Student: What surface does this antibody Fv cover on ClpS, the bacterial ATP-dependent Clp protease adaptor?

The target sequence is: MASADVETIAPPKTREKKSQKDKSTPKLIPRYNVVLLDDDDHTYDYVIEMLRKLFGHSRETAFQMACEVDATGRVIVYTATKERAEFKRDQIHAYGADWRIPHCQGSMSAIIEPAEPEGL

The starting design is: VH: QITLKESGPTLVKPTQTLTLTCTFSGFDDDDDNPLFSWIRQPPGKALEWLALIISPRHNYNNPSLKSRLTVTKDTSKNQVVLTMTNMDPVDTATYYCARVQPDDALAYWGQGTLVTVSS VL: DIQMTQSPSSLSTSVGDRVTITCRASQGIEDGLAWYQQKPGKAPKLLIYEAATLQSGVASRFSGSGSGTDFTFTISSLQPEDVATYFCQQSDSESSTFGQGTKLEIK

Modelled complex:
Amino acid sequence: MASADVETIAPPKTREKKSQKDKSTPKLIPRYNVVLLDDDDHTYDYVIEMLRKLFGHSRETAFQMACEVDATGRVIVYTATKERAEFKRDQIHAYGADWRIPHCQGSMSAIIEPAEPEGL
Amino acid sequence: QITLKESGPTLVKPTQTLTLTCTFSGFDDDDDNPLFSWIRQPPGKALEWLALIISPRHNYNNPSLKSRLTVTKDTSKNQVVLTMTNMDPVDTATYYCARVQPDDALAYWGQGTLVTVSS
Amino acid sequence: DIQMTQSPSSLSTSVGDRVTITCRASQGIEDGLAWYQQKPGKAPKLLIYEAATLQSGVASRFSGSGSGTDFTFTISSLQPEDVATYFCQQSDSESSTFGQGTKLEIK
Repeated sequence: MASADVETIAPPKTREKKSQKDKSTPKLIPRYNVVLLDDDDHTYDYVIEMLRKLFGHSRETAFQMACEVDATGRVIVYTATKERAEFKRDQIHAYGADWRIPHCQGSMSAIIEPAEPEGL
Repeated sequence: QITLKESGPTLVKPTQTLTLTCTFSGFDDDDDNPLFSWIRQPPGKALEWLALIISPRHNYNNPSLKSRLTVTKDTSKNQVVLTMTNMDPVDTATYYCARVQPDDALAYWGQGTLVTVSS
Repeated sequence: DIQMTQSPSSLSTSVGDRVTITCRASQGIEDGLAWYQQKPGKAPKLLIYEAATLQSGVASRFSGSGSGTDFTFTISSLQPEDVATYFCQQSDSESSTFGQGTKLEIK
């Protein structure tokens, strides 16, 4: 991930799709993670902006996710049904280039993978 | 305050190409890349989703209309543009642009513009 | 394509009554469901998103519930200004679809 300024902490606004809202069958529906992958062509500001726009994460959570992908090469940004996860992954691929980096040619990359059983 | 306004022709002949422009203003703190959708509603009928616009050159189009739709976004002009080729009388509808939330619901809608397709 | 089936197609009831409208998805959509109000000649207005979250500025008499395939929209005490057509929308997949609508009238 490209070098970037550290953002100030934003108010929490984070809700993961792992919450239990359906008493009937949450454990019968397979869950998938959307995993953002690191690269050197996108700034921290780009990642924070994208995660807030596409997933509604708070600025603080988006910053922590940017730190994790920069440090480890990957970060789970969302968890949902397979079809929903694929849709959100594709939104990442459609988000576009980072205007802050003149040679950036496109979006960051993401993948989906099965979530751990009994996910949160 | 967030506003959206659709503009373009109200009458189009069959086979012609429709171009509609949505002009947007009045955004939140973090609005340097707002997300938009186009929706239409034939008179007296259900709403039909047409497209999700994320970046100037990348969008998701309704599969049933995919070959006919082109959508672009020009943030320097605060505009989203819908182009729809080979118009047919069945395409008569009110066309709306709308601001998309992270959960993909449609928070803010323009007033809509009725487009009539007839000979 | 995810089909959204709304019920009833129309409803006539009295001011102060509790109104219930249901929406069923042809496959599981978790909480990816929104409810809209549309008055004649106007654009739809978002009332509820993520199945149960009330949009800012929307009256508290409106509520939503459900997850998976079965969703319910409720007006706890009907007001005269609530006369409108109500639509659900699945916002879970890239090919978003709307229910056919429920016309709400006052007796």

Tutor: It covers a largely helical face and the neighbouring loops, where Phe87, Ala94 and Tyr95 lie among basic residues such as Lys53, Arg84 and Lys88 and acidic ones such as Glu83 and Asp90. Target residues have no prefix, while H: and L: mark the binder's heavy and light chains, each numbered sequentially. All structures and outcomes here are computed, with a prediction model's interface score deciding each comparison in place of an assay.

Student: The first step pairs H:Asn33Thr in CDR-H1 with L:Asp92Asn in CDR-L3. H:Asn33 hydrogen-bonds to Tyr95 and rests against it, while L:Asp92 lies against Arg84 and bonds to it through the binder's backbone. What happens?

Tutor: Predicted binding is weaker, so the start remains the running best. H:Thr33 keeps both kinds of contact, while L:Asn92 touches Arg84 without the hydrogen bond. That loss may matter, but this step cannot separate the mutations.

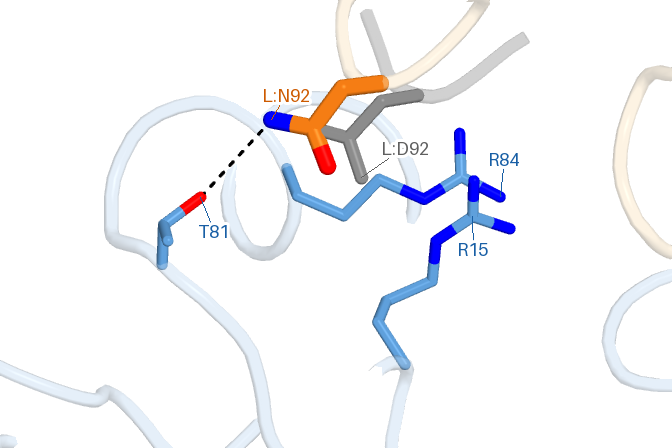
L:Asp92Asn near Arg15, Thr81 and Arg84, with the old side chain gray, the new one orange and target residues blue. Each close-up shows one of several predicted models, with close polar atoms joined by dashes; the discussion ignores those that don't recur across predictions.

Student: What about L:Glu30Asp in CDR-L1? The glutamate forms a salt bridge with Arg31 and touches Thr81.

Tutor: The score is about level, and the mutation is not kept. The shorter aspartate loses Thr81 but still reaches Arg31, which may be enough.

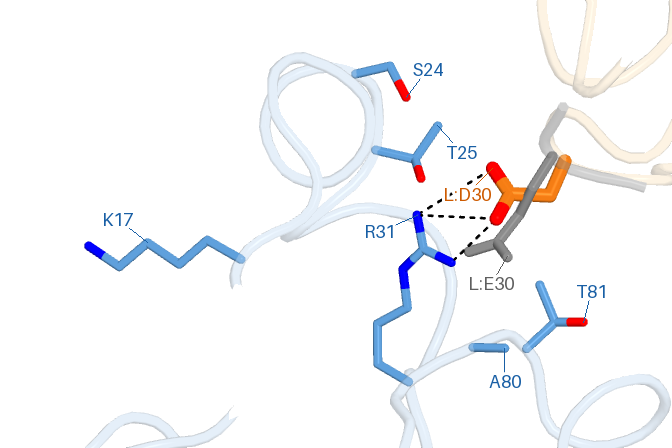
L:Glu30Asp with Arg31, Ala80 and Thr81.

Student: Next, L:Asp92Asn comes with L:Ser93Thr. The aspartate has its Arg84 contacts, and the serine only grazes Phe87.

Tutor: This pair is superior by the score and becomes the running best. L:Asn92 keeps the Arg84 contacts, L:Thr93 settles against Glu83, and L:Glu94 no longer sits near the like-charged Asp90. Threonine's extra methyl may improve the fit, though neither mutation is tested alone.

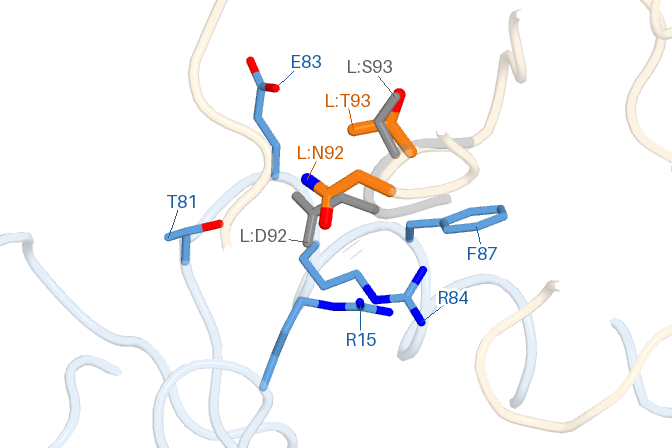
L:Asp92Asn and L:Ser93Thr beside Glu83, Arg84 and Phe87.

Student: H:Tyr60Phe removes a hydroxyl in CDR-H2. In the running best, that tyrosine leans on Phe87.

Tutor: Predicted binding is stronger, and the mutation is carried forward. H:Phe60 contacts Asp90, Gln91 and Ala94 as well as Phe87. Without a polar hydroxyl to accommodate, the ring probably lies more snugly along the helix. The gain comes even though L:Glu94 is again near Asp90.

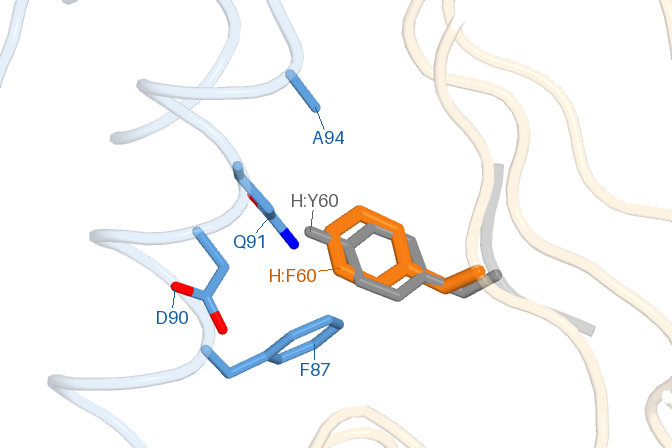
H:Tyr60Phe with Phe87, Asp90, Gln91 and Ala94.

Student: How do H:Pro34Glu, H:Arg57Asp and H:Asn59Ser fare together? The CDR-H1 proline brushes Lys53, and the other two, in CDR-H2, make no lasting target contact.

Tutor: Predicted binding hardly changes, so none is retained. H:Glu34 gains a salt bridge with Lys53, while the others stay out of contact. The cost of stripping water from the charges may cancel their attraction.

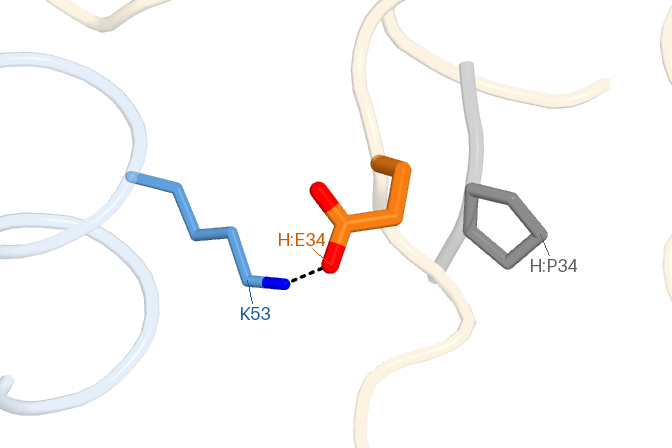
H:Pro34Glu beside Lys53.

Student: And L:Ser91Val in CDR-L3, where the backbone hydrogen-bonds to Arg84?

Tutor: It roughly ties with the running best, which stands. Valine keeps that bond, as one might expect of a backbone contact. Elsewhere, H:Asp104 gains contact with Phe87 and L:Asn92 loses its bond to Arg84, perhaps an even trade.

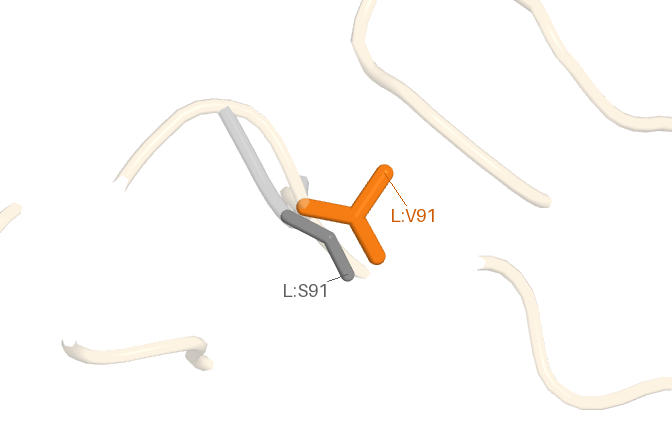
L:Ser91Val, with no target residue close enough to be drawn.

Student: Another step combines H:Arg57Gln and L:Thr93Phe. The arginine has no stable partner on the target, and the threonine touches Glu83.

Tutor: The score is much the same, and both are left behind. H:Gln57 stays unengaged, while L:Phe93 reaches Glu83 and Arg84. H:Asp30 gains a salt bridge with Arg52, and L:Asn92 a hydrogen bond to Arg84. Why these additions bring no benefit is unclear.

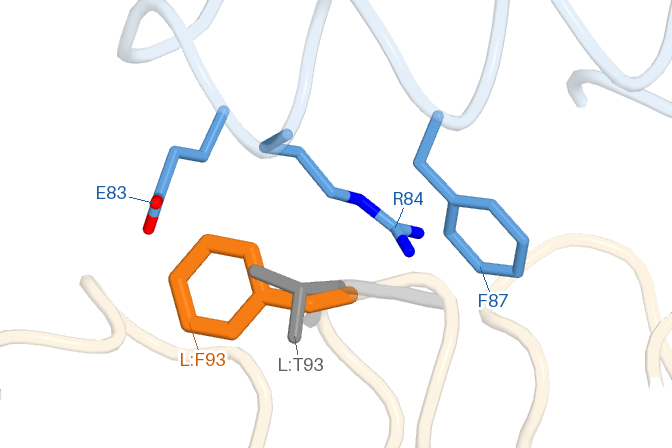
L:Thr93Phe with Glu83, Arg84 and Phe87.

Student: What of H:Asn59Ser with L:Glu94Ser and L:Ser95Leu in CDR-L3? Only the glutamate has a regular contact, lying against Phe87 and close to Asp90.

Tutor: The trio gives stronger predicted binding and becomes the running best. L:Ser94 still touches Phe87 but puts no negative charge beside Asp90, and the other two remain off the target. Relief of repulsion is the likeliest explanation, although no variant isolates it.

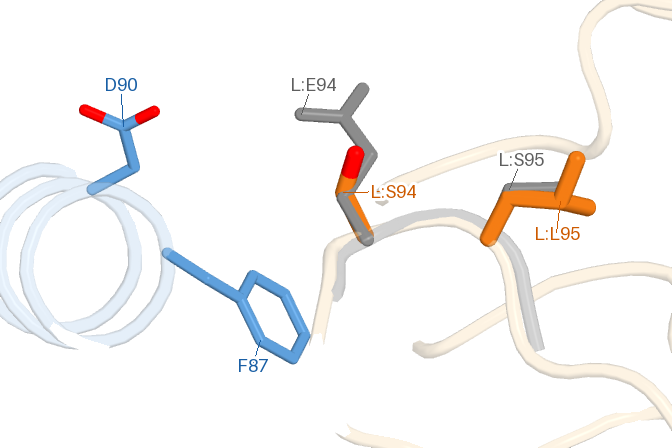
L:Glu94Ser and L:Ser95Leu with Phe87 and Asp90.

Student: Now take H:Asp31Met, H:Asp104Gly and L:Thr93Ser. H:Asp31 in CDR-H1 pairs with Lys53. H:Asp104 in CDR-H3 forms salt bridges with Arg84 and Lys88 and a hydrogen bond to Gln91. L:Thr93 touches Glu83.

Tutor: This design is inferior by the score and is dropped. H:Gly104 loses those contacts, H:Met31 scarcely reaches Lys53, and L:Ser93 only skims Phe87. The binder shifts: L:Glu30 and L:Asp31 now pair with Arg84, while the backbone bonds from H:Asn33 to Lys53 and L:Ser91 to Arg84 disappear. Removing acids that face basic residues probably hurts, but no single mutation can be blamed.

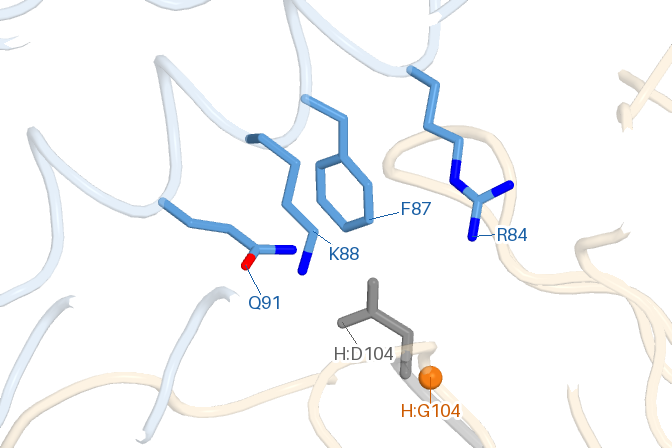
H:Asp104Gly with Arg84, Phe87, Lys88 and Gln91.

Student: H:Leu52Gln replaces a CDR-H2 leucine that rests on Phe87. What follows?

Tutor: There is no clear change in predicted binding, and leucine stays. Glutamine hydrogen-bonds to Gln91 instead, which may compensate for the lost hydrophobic contact.

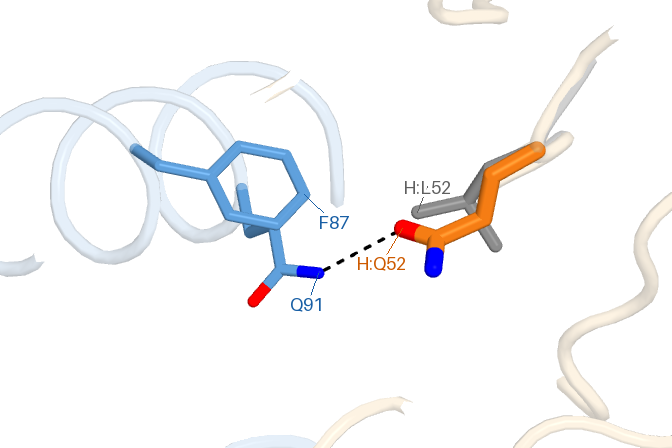
H:Leu52Gln beside Phe87 and Gln91.

Student: Then come H:Pro102Ile, L:Glu30Gln and L:Thr93Phe. The CDR-H3 proline nestles against Lys53, Phe55 and Gly56, and its backbone bonds to Lys88. L:Glu30 pairs with Arg31, touches Arg15, Ala80 and Thr81, and bonds to Thr81's backbone. L:Thr93 meets Glu83.

Tutor: Predicted binding is far weaker, so the running best holds. H:Ile102 retains only Gly56. L:Gln30 loses Arg31 and Arg15, though it keeps the rest and adds a bond to Thr81. L:Phe93 still meets Glu83. Elsewhere, H:Leu52 leaves Phe87 and H:Asp103 gains a salt bridge with Arg84. Since L:Phe93 is tolerated in an earlier combination, suspicion falls on losing the proline's compact fit, the glutamate's charge, or both.

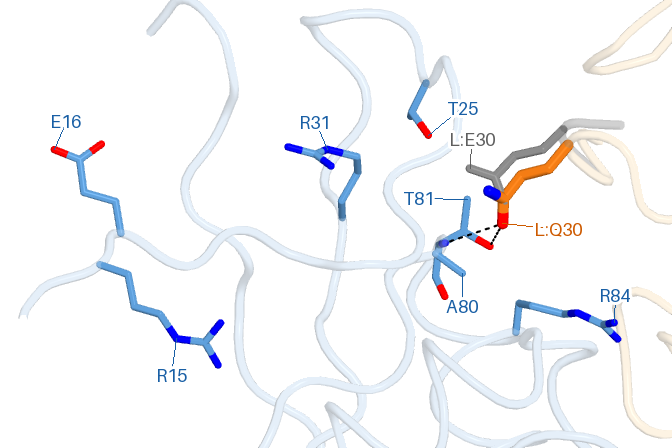
L:Glu30Gln with Arg15, Arg31, Ala80 and Thr81.

Student: How about H:Asp32Arg, L:Glu50Asp and L:Ser91Thr? H:Asp32 in CDR-H1 pairs with Arg100 and bonds to Trp99, but sits near Glu49. L:Glu50 in CDR-L2 has no consistent contact, and L:Ser91 has its backbone bond to Arg84.

Tutor: They are about neutral by the score and are not adopted. H:Arg32 lies against Trp99, L:Asp50 grazes Arg15, and L:Thr91 keeps the bond. Losing the Arg100 salt bridge may be offset by ending the repulsion from Glu49.

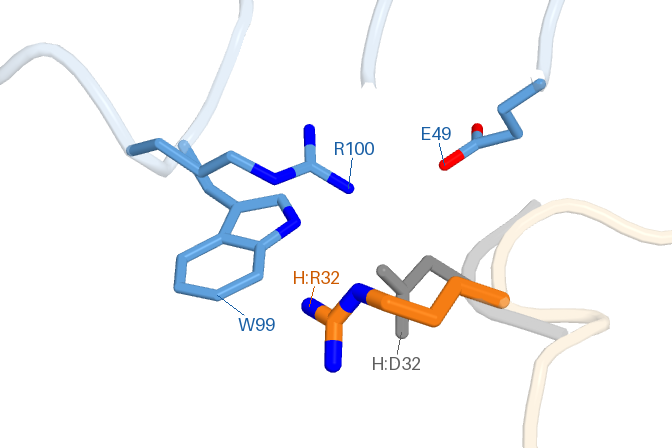
H:Asp32Arg with Glu49, Trp99 and Arg100.

Student: What does L:Thr93Gln do alone, at the position touching Glu83?

Tutor: It leaves predicted binding about where it is, so threonine remains. Glutamine also touches Glu83, suggesting that several side chains can serve here.

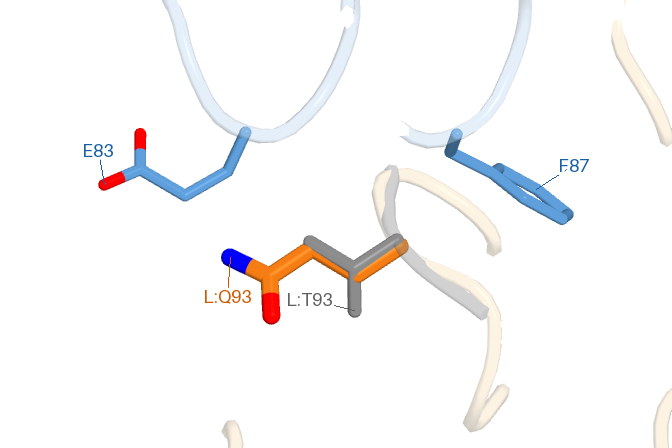
L:Thr93Gln beside Glu83 and Phe87.

Student: In CDR-L1, L:Asp31Asn comes with L:Gly32Tyr. The aspartate forms a salt bridge with Arg15, which the glycine just brushes.

Tutor: The score shows little difference, and neither is kept. L:Asn31 loses the salt bridge, while L:Tyr32 bonds to Tyr78 and lies against Arg84, and H:Asp104 picks up Phe87. The gains plausibly balance the loss.

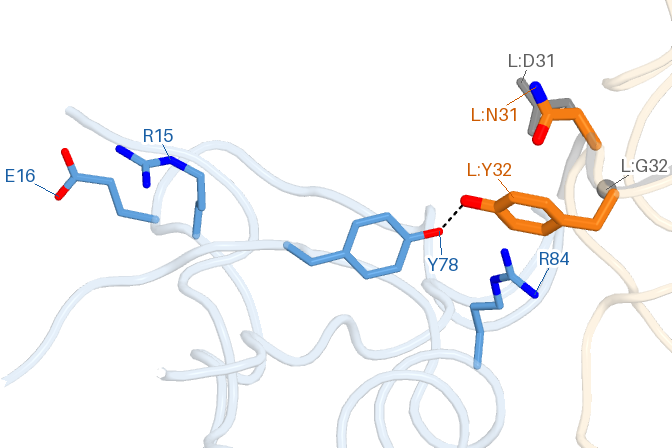
L:Gly32Tyr and L:Asp31Asn with Arg15, Tyr78 and Arg84.

Student: And H:Asp32Thr with L:Ser94Asn? The aspartate engages Trp99 and Arg100 near Glu49, and the serine touches Phe87.

Tutor: Predicted binding is similar, leaving the running best in place. H:Thr32 exchanges the old contacts for a hydrogen bond to Glu49, L:Asn94 keeps Phe87, and L:Thr93 loses Glu83. Again, an attraction and a repulsion vanish together and may cancel.

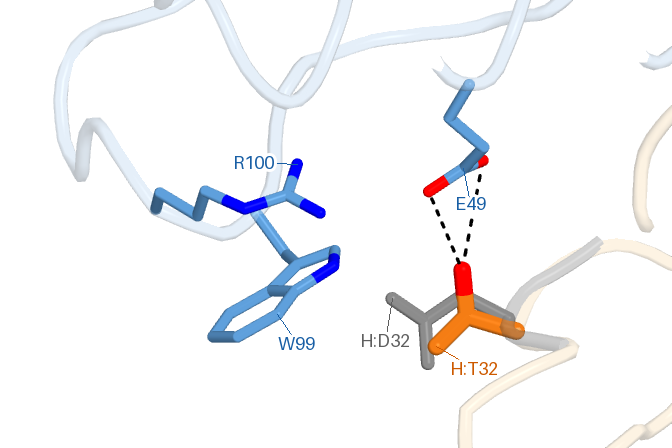
H:Asp32Thr with Glu49, Trp99 and Arg100.

Student: Which design is best overall?

Tutor: The one carrying H:Asn59Ser, H:Tyr60Phe, L:Asp92Asn, L:Ser93Thr, L:Glu94Ser and L:Ser95Leu. It is far superior to the start by the score, and its interface is predicted with confidence.

Its sequence is: VH: QITLKESGPTLVKPTQTLTLTCTFSGFDDDDDNPLFSWIRQPPGKALEWLALIISPRHSFNNPSLKSRLTVTKDTSKNQVVLTMTNMDPVDTATYYCARVQPDDALAYWGQGTLVTVSS VL: DIQMTQSPSSLSTSVGDRVTITCRASQGIEDGLAWYQQKPGKAPKLLIYEAATLQSGVASRFSGSGSGTDFTFTISSLQPEDVATYFCQQSNTSLSTFGQGTKLEIK

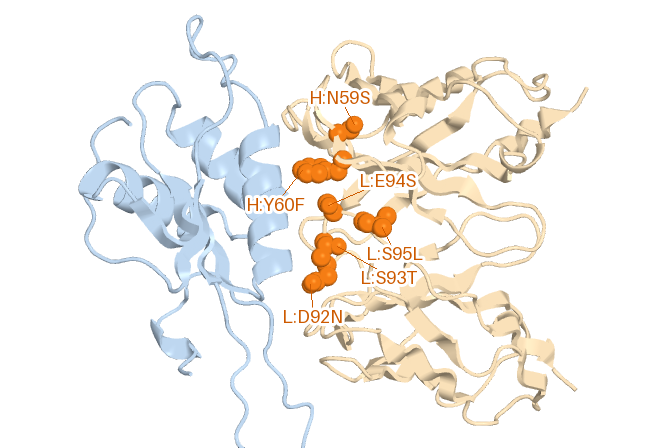
The whole final complex, with the target pale blue, the binder pale orange and side chains that differ from the start as orange spheres.

Student: So what does this target want from a binder?

Tutor: The predictions favor nonpolar packing along the helix from Phe87 to Tyr95, supplied by H:Leu52, H:Ile54 and H:Phe60. The phenylalanine is the only gain traced to a single mutation, and glutamine can stand in for the leucine. They also favor uncharged side chains at L:92 through L:94, which lie near Glu83 and Asp90, with latitude in size at L:93.

Facing the basic residues, they favor acids: H:Asp104 for Arg84 and Lys88, H:Asp31 for Lys53, and either acid at L:30 for Arg31. The compact H:Pro102 fits against Lys53, Phe55 and Gly56. Avoid removing those acids or that proline, and avoid placing an acid beside Asp90, remembering that these lessons come from combined mutations. H:32 and L:91 accept varied side chains, and an added salt bridge or hydrogen bond does not by itself promise stronger predicted binding.